Client: What chemical problem does this site on the Uma2 family endonuclease from a Bryobacterales bacterium pose?

Consultant: Much of it is loop, mixing nonpolar side chains with polar groups and exposed backbone. A binder has to cover the greasy parts while compensating any polar group it strips of water.

Client: Here is the target: MVMSSTTLVPVEEYLRYSEKPNCEYKDGVVYPKAMPAKFHSIIQSALLMLLRAQGVRPLPELTVRISATKYLVPDVVVASRFPGPYPTEPVQLCCEILSPEDRLVAMLGKCEEYHAWGVPFCWVIDPVKRTAWEYHSGLEPLRVATDLRAGELAVNLEELFSELDSGPI

And the starting nanobody: EVQLVESGGGLVQAGGSLRLSCAASGSISSSNVMRWYRQAPGKQRELVASILGDGRTGYVDSVKGRFTISRDNAENTLYLQMNSLKPEDTAVYYCWDYRGFSLLDMYWGQGTQVTVSS

Co-folded model of the target and the binder:
Amino acid sequence: MVMSSTTLVPVEEYLRYSEKPNCEYKDGVVYPKAMPAKFHSIIQSALLMLLRAQGVRPLPELTVRISATKYLVPDVVVASRFPGPYPTEPVQLCCEILSPEDRLVAMLGKCEEYHAWGVPFCWVIDPVKRTAWEYHSGLEPLRVATDLRAGELAVNLEELFSELDSGPI
Amino acid sequence: EVQLVESGGGLVQAGGSLRLSCAASGSISSSNVMRWYRQAPGKQRELVASILGDGRTGYVDSVKGRFTISRDNAENTLYLQMNSLKPEDTAVYYCWDYRGFSLLDMYWGQGTQVTVSS
Repeated sequence: MVMSSTTLVPVEEYLRYSEKPNCEYKDGVVYPKAMPAKFHSIIQSALLMLLRAQGVRPLPELTVRISATKYLVPDVVVASRFPGPYPTEPVQLCCEILSPEDRLVAMLGKCEEYHAWGVPFCWVIDPVKRTAWEYHSGLEPLRVATDLRAGELAVNLEELFSELDSGPI
Repeated sequence: EVQLVESGGGLVQAGGSLRLSCAASGSISSSNVMRWYRQAPGKQRELVASILGDGRTGYVDSVKGRFTISRDNAENTLYLQMNSLKPEDTAVYYCWDYRGFSLLDMYWGQGTQVTVSS
């Protein structure tokens, strides 16, 4: 049984917590990430492939340091070069892919934090409902019908979601 | 490379108004998103307002109804009209521009100080 993340943890202790993967950190509180399910993993894999085909190097599950006390882990990022083990300057795109335990409102909250940090584009993808959203801070999230866009990048939703129906699993 | 230069900051009493300007060294008509950010002493930088390439605007709750973001493509200038200013609005305000050619084209201004006295 996993303990609640409501206990305050010093940031230095959190950084030593490397034996426990898939945690985020916000202002003294450690948050476990939802366990990825099959559809989440299929869409994450497909998204990485479709983005890479456009000449960028997407990275899955990369920790980003939003501030001295905030460490988040977007499901997929597109980032420019960065000097440390993880970015401390805003990345160009953050994507969140819903798992069964996730709520859309919680993922939109993460996107708000990415935008506050300086990320230009955030996407939210629901593999179960086969819906996708472009998040823009202060606006209603835009449900997209055809393509998720971020500047010149575009990921076709039919192509992305067809991976849920393809091949042996 | 794009340069962004903010101006219009200063000292104002609570309830007053200021208009910030951000002059871009190149055409802003190709910008996908432009934003104003602010950073108070000892605090994390935070988003204030965004304007998209299609003209839609967004604001954080703390400034909705008081601040207006706009842009003038002919003058290559982004604006922030700040009304009903509060001491909590005291910060360095930064212009931010993201171009439509590459995800690597993110630009920041040097900032302009806004101080709201009570």

Consultant: Numbering runs sequentially along each chain, not by an antibody scheme. All structures and binding outcomes here come from computation, not measurement.

Client: What's the binder replacement D105G likely to do to binding?

Consultant: Likely enhance it. Neither aspartate nor glycine at this CDR3 position keeps a lasting contact with the target, so contacts don't explain the gain. Losing a charge or freeing the backbone may help. This becomes the reference, the best design so far, on which the next round builds.

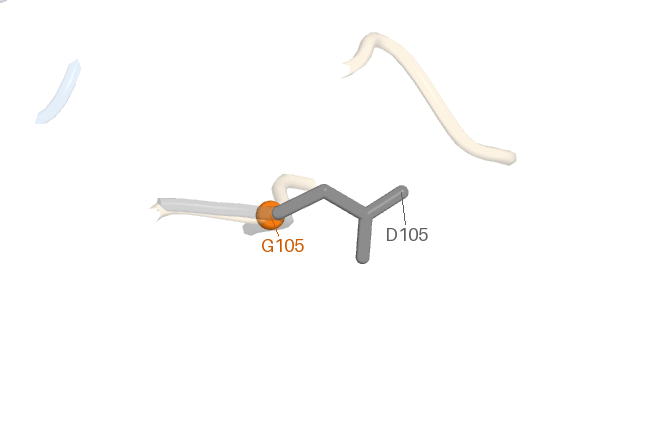
D105G, with the old side chain gray and the new orange; target residues, blue in close-ups, are too distant to appear. Dashes in these pictures mark polar contacts in a single prediction; only those that persist from model to model count as bonds in the text.

Client: How would R35E, Y98V and G100N change the binder's engagement?

Consultant: They greatly weaken predicted engagement, so the reference stands. Binder R35 in CDR1 was hydrogen-bonding to the backbone of target V119 and P120. In CDR3, Y98 lay against target Q92, P120 and F121, while G100 grazed target E152. The variant can't be placed reliably, and no single replacement can be blamed.

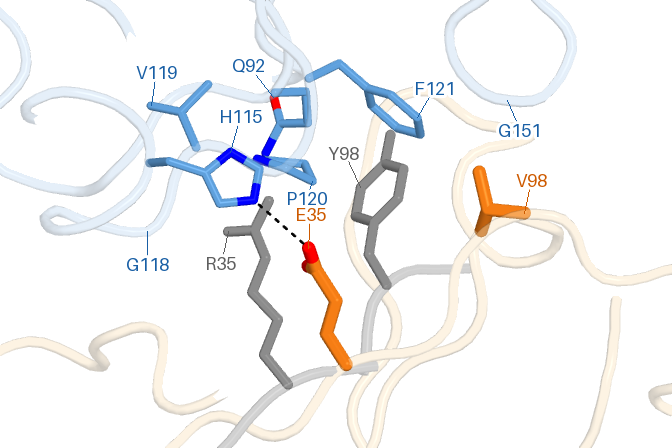
R35E and Y98V, with target Q92, H115, V119, P120 and F121.

Client: Describe the consequence of N32Y, T57I and G100L.

Consultant: Improvement, predicted to be large. In CDR1, Y32 keeps asparagine's contact with target F121 and also reaches G151, plausibly because a ring covers more surface. Binder I57 and L100 remain marginal, like their predecessors. Binder L52 picks up target L139, while R35 stops leaning on target H115. Credit can't be divided, and all three enter the reference.

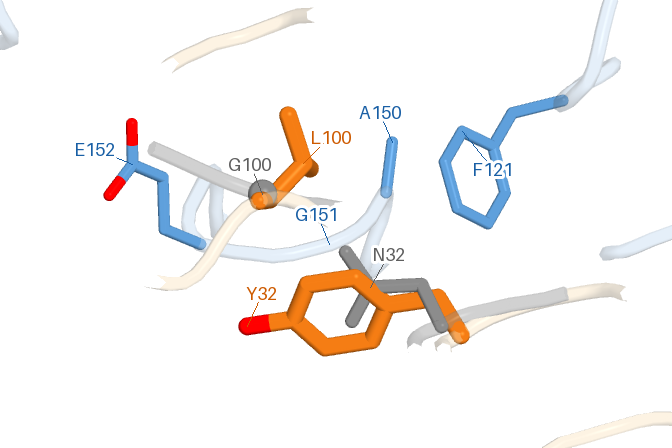
N32Y and G100L, with target F121, A150, G151 and E152.

Client: What are L52P and Y98G likely to do?

Consultant: Likely diminish binding sharply. In CDR2, proline loses leucine's hold on target H136 and L139, and glycine has no ring to cover target P120 and F121. The binder shifts, and its R35 and Y37 lose hydrogen bonds to the backbone of target V119 and H115. Either replacement could be responsible; neither is kept.

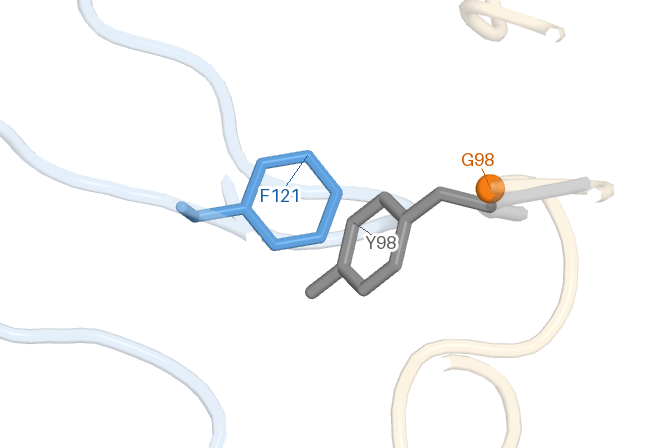
Y98G near target F121, with the old binder laid onto the new pose.

Client: How would Y32F, Y98G and L104F change engagement?

Consultant: They weaken it severely in the model, leaving no trustworthy arrangement. Binder position 32 loses its hydroxyl beside target F121 and G151, position 98 loses its ring, and position 104, which only brushed target Q92, grows. Y98G is a suspect again, but isn't isolated.

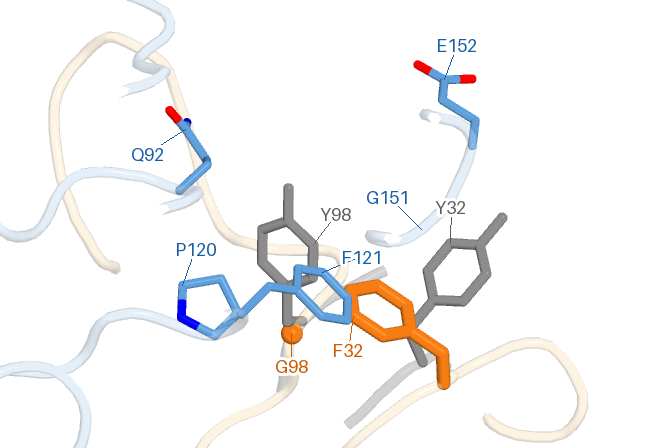
Y32F and Y98G, laid onto the earlier pose, with target Q92, P120, F121 and G151.

Client: What is the consequence of M106P?

Consultant: None to speak of, as predicted. This CDR3 methionine rested on target P90, Q92 and P120, whereas proline only skims Q92 and G118. Binder L52 also loses target L139, but binder F101 settles against target V56, V78 and Q92, which may compensate. The reference keeps methionine.

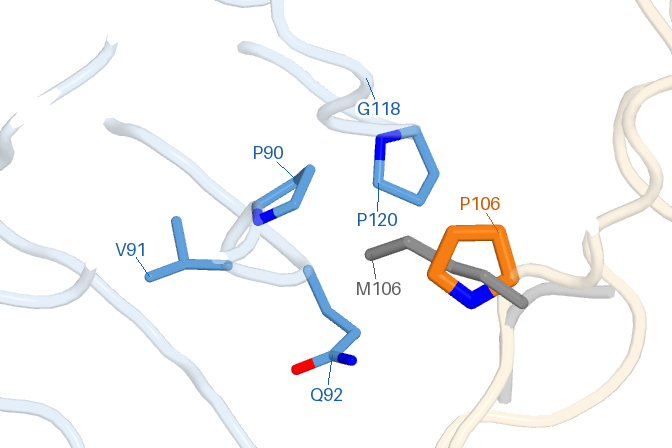
M106P, with target P90, Q92, G118 and P120.

Client: What are I57L and G58A likely to do?

Consultant: Likely nothing much. In CDR2, position 57 stays peripheral, while alanine's methyl fits against target G138 and L139. Binder R35 and S50 gain hydrogen bonds to target H136, and M106 loses target Q92. The added contacts bring no clear benefit, so the pair isn't carried forward.

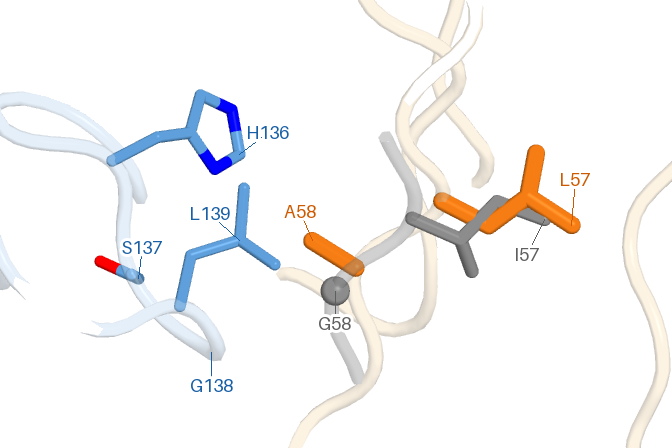
G58A and I57L, with target H136, S137, G138 and L139.

Client: How would Y98D alone change engagement?

Consultant: It weakens modelled engagement greatly. Tyrosine covered target Q92, P120 and F121; aspartate scarcely reaches F121 and G151. The binder moves, its Y32 leaving target F121 and G151 for E134. A short, charged side chain probably suits this largely nonpolar patch poorly.

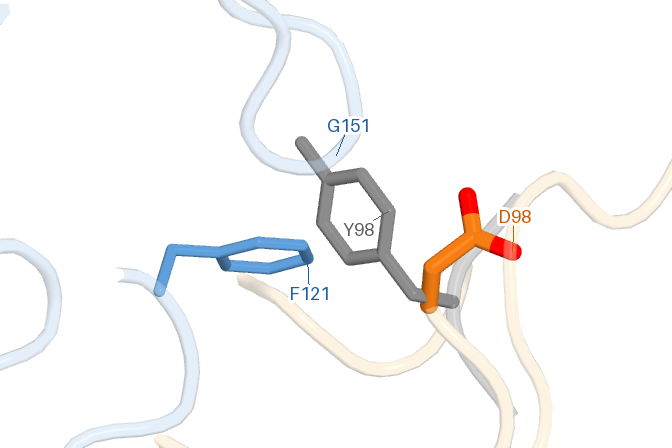
Y98D near target F121 and G151, with the old binder laid onto the new pose.

Client: And a verdict on Y98E?

Consultant: Decline, again predicted to be steep. Glutamate is longer, yet makes the same faint contacts. The binder shifts, and its Y32 and V33 both leave target F121. Extra reach apparently can't make a carboxylate substitute for the ring, and the reference keeps tyrosine.

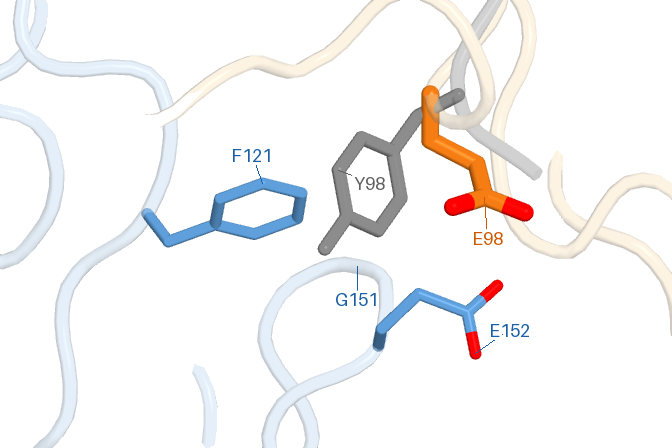
Y98E near target F121, G151 and E152, with the old binder laid onto the new pose.

Client: What's G58Y likely to do?

Consultant: Likely diminish binding a great deal. Glycine sat lightly against target S137, G138 and L139, and with tyrosine no dependable complex emerges. Since alanine was tolerated, I infer there is room for a methyl but not a ring. Glycine stays.

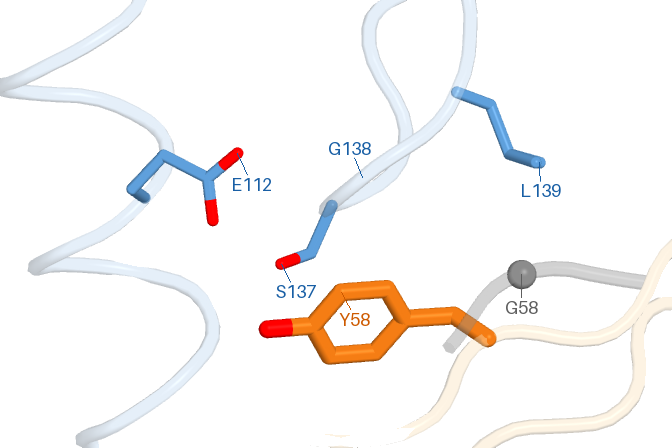
G58Y, with target E112, S137, G138 and L139.

Client: How would Y32R, W96I and Y98H change engagement?

Consultant: They are expected to weaken it drastically. The binder's Y32, W96 and Y98 together covered target P120 and F121. Arginine adds charge, isoleucine offers less surface, and histidine is smaller and more polar. That may dismantle the aromatic cover, but the variant's placement is too uncertain to say.

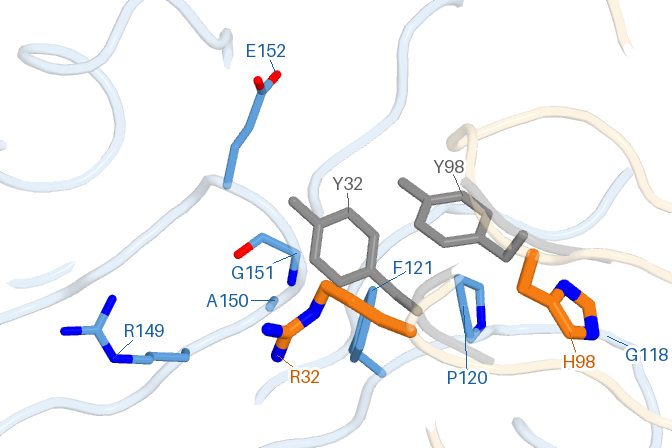
Y98H and Y32R, laid onto the earlier pose, with target P120, F121 and G151.

Client: A verdict on L52T with G58Y?

Consultant: Decline, a large one by prediction, with no credible binding geometry. Threonine is shorter and more polar than the leucine that met target H136 and L139. However, G58Y alone was already very damaging, so this round says little about threonine.

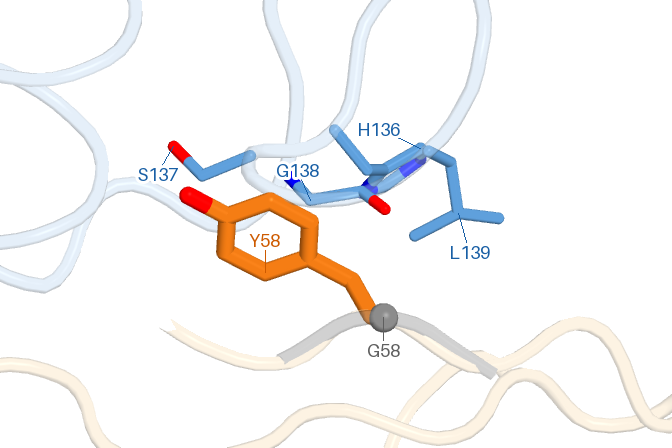
G58Y, laid onto the earlier pose, with target H136, S137, G138 and L139.

Client: What are L52V and W96L likely to do?

Consultant: Likely diminish binding heavily. Valine retains target H136 but loses L139, and leucine in CDR3 gives up tryptophan's contact with target P120. New contacts from binder R35 to target P120 and binder R56 to target L142 don't make up for it. Both replacements are nonpolar, so size or shape seems to matter at one position or both. The reference is unchanged.

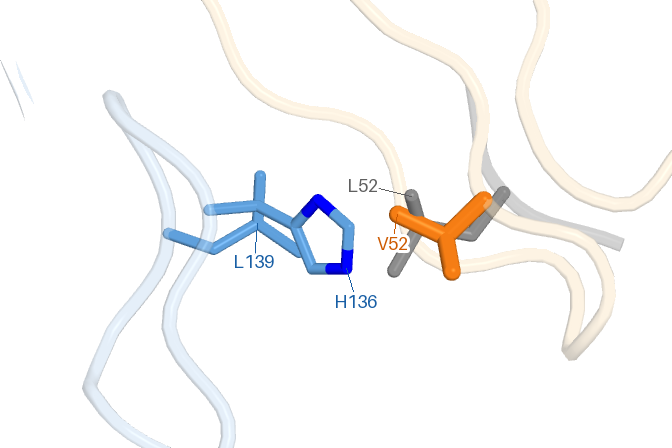
L52V, with target H136 and L139.

Client: How would I57Q change engagement?

Consultant: It leaves predicted engagement about the same. Isoleucine only grazed target G138 and L139, and glutamine grazes L139. Such a peripheral position probably accepts polar and nonpolar residues alike. The reference keeps isoleucine.

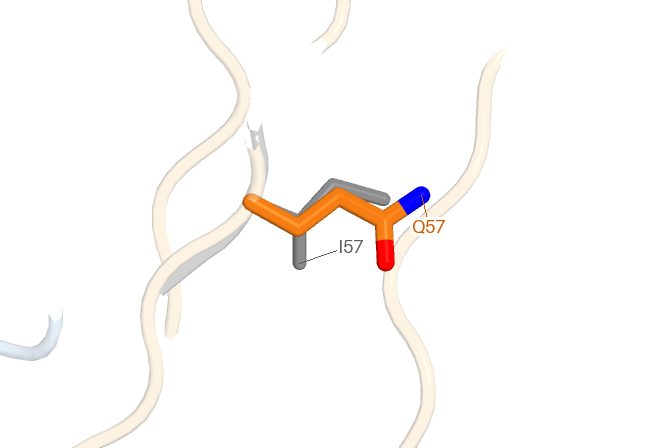
I57Q, with no target residue near enough to draw.

Client: And L100G with M106P?

Consultant: Improvement, the model predicts, and both enter the reference. Binder position 100 still only brushes target E152, now also Q92. Proline keeps just target P120 of methionine's partners. Binder W96 gains a hydrogen bond to the backbone of target G118, and F101 meets target V56, though L52 loses target L139. As M106P alone changed little, restoring glycine may help the proline-containing loop settle.

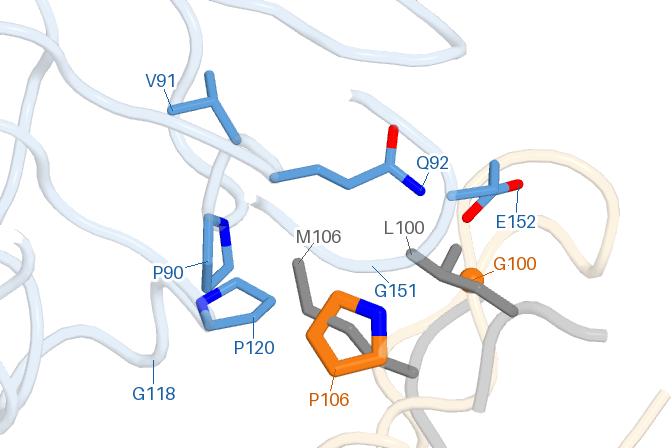
M106P and L100G, with target Q92, G118, P120 and E152.

Client: Which design is best overall?

Consultant: That one, predicted to bind far better than the start. It carries N32Y, T57I, D105G and M106P: EVQLVESGGGLVQAGGSLRLSCAASGSISSSYVMRWYRQAPGKQRELVASILGDGRIGYVDSVKGRFTISRDNAENTLYLQMNSLKPEDTAVYYCWDYRGFSLLGPYWGQGTQVTVSS

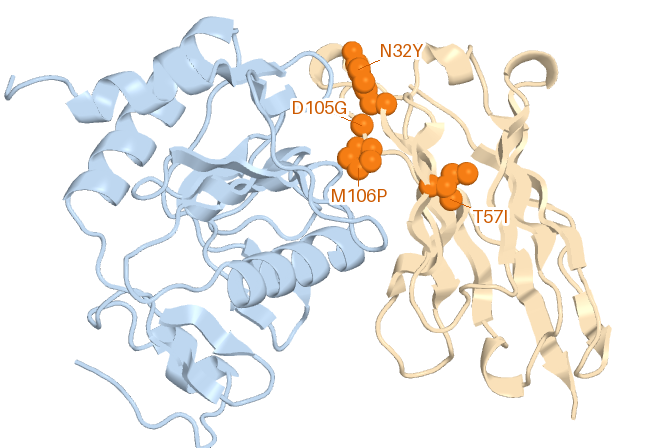
The final complex, with the target pale blue, the binder pale orange and side chains differing from the start as orange spheres.

Client: So what does this target want from a binder?

Consultant: The predictions favor aromatic cover over target P120 and F121. The evidence is clearest for binder Y98; support for Y32 and W96 comes from combined replacements. Around them, binder R35, Y37 and W96 donate hydrogen bonds to target backbone, F101 lies against target V56 and V78, and L52 meets target H136.

On the binder, they also favor glycine at 105, glycine at 100 alongside proline at 106, and a small residue at 58, while 57 is permissive. Avoid acids at 98, a bulky ring at 58, and shrinking 52 and 96 together.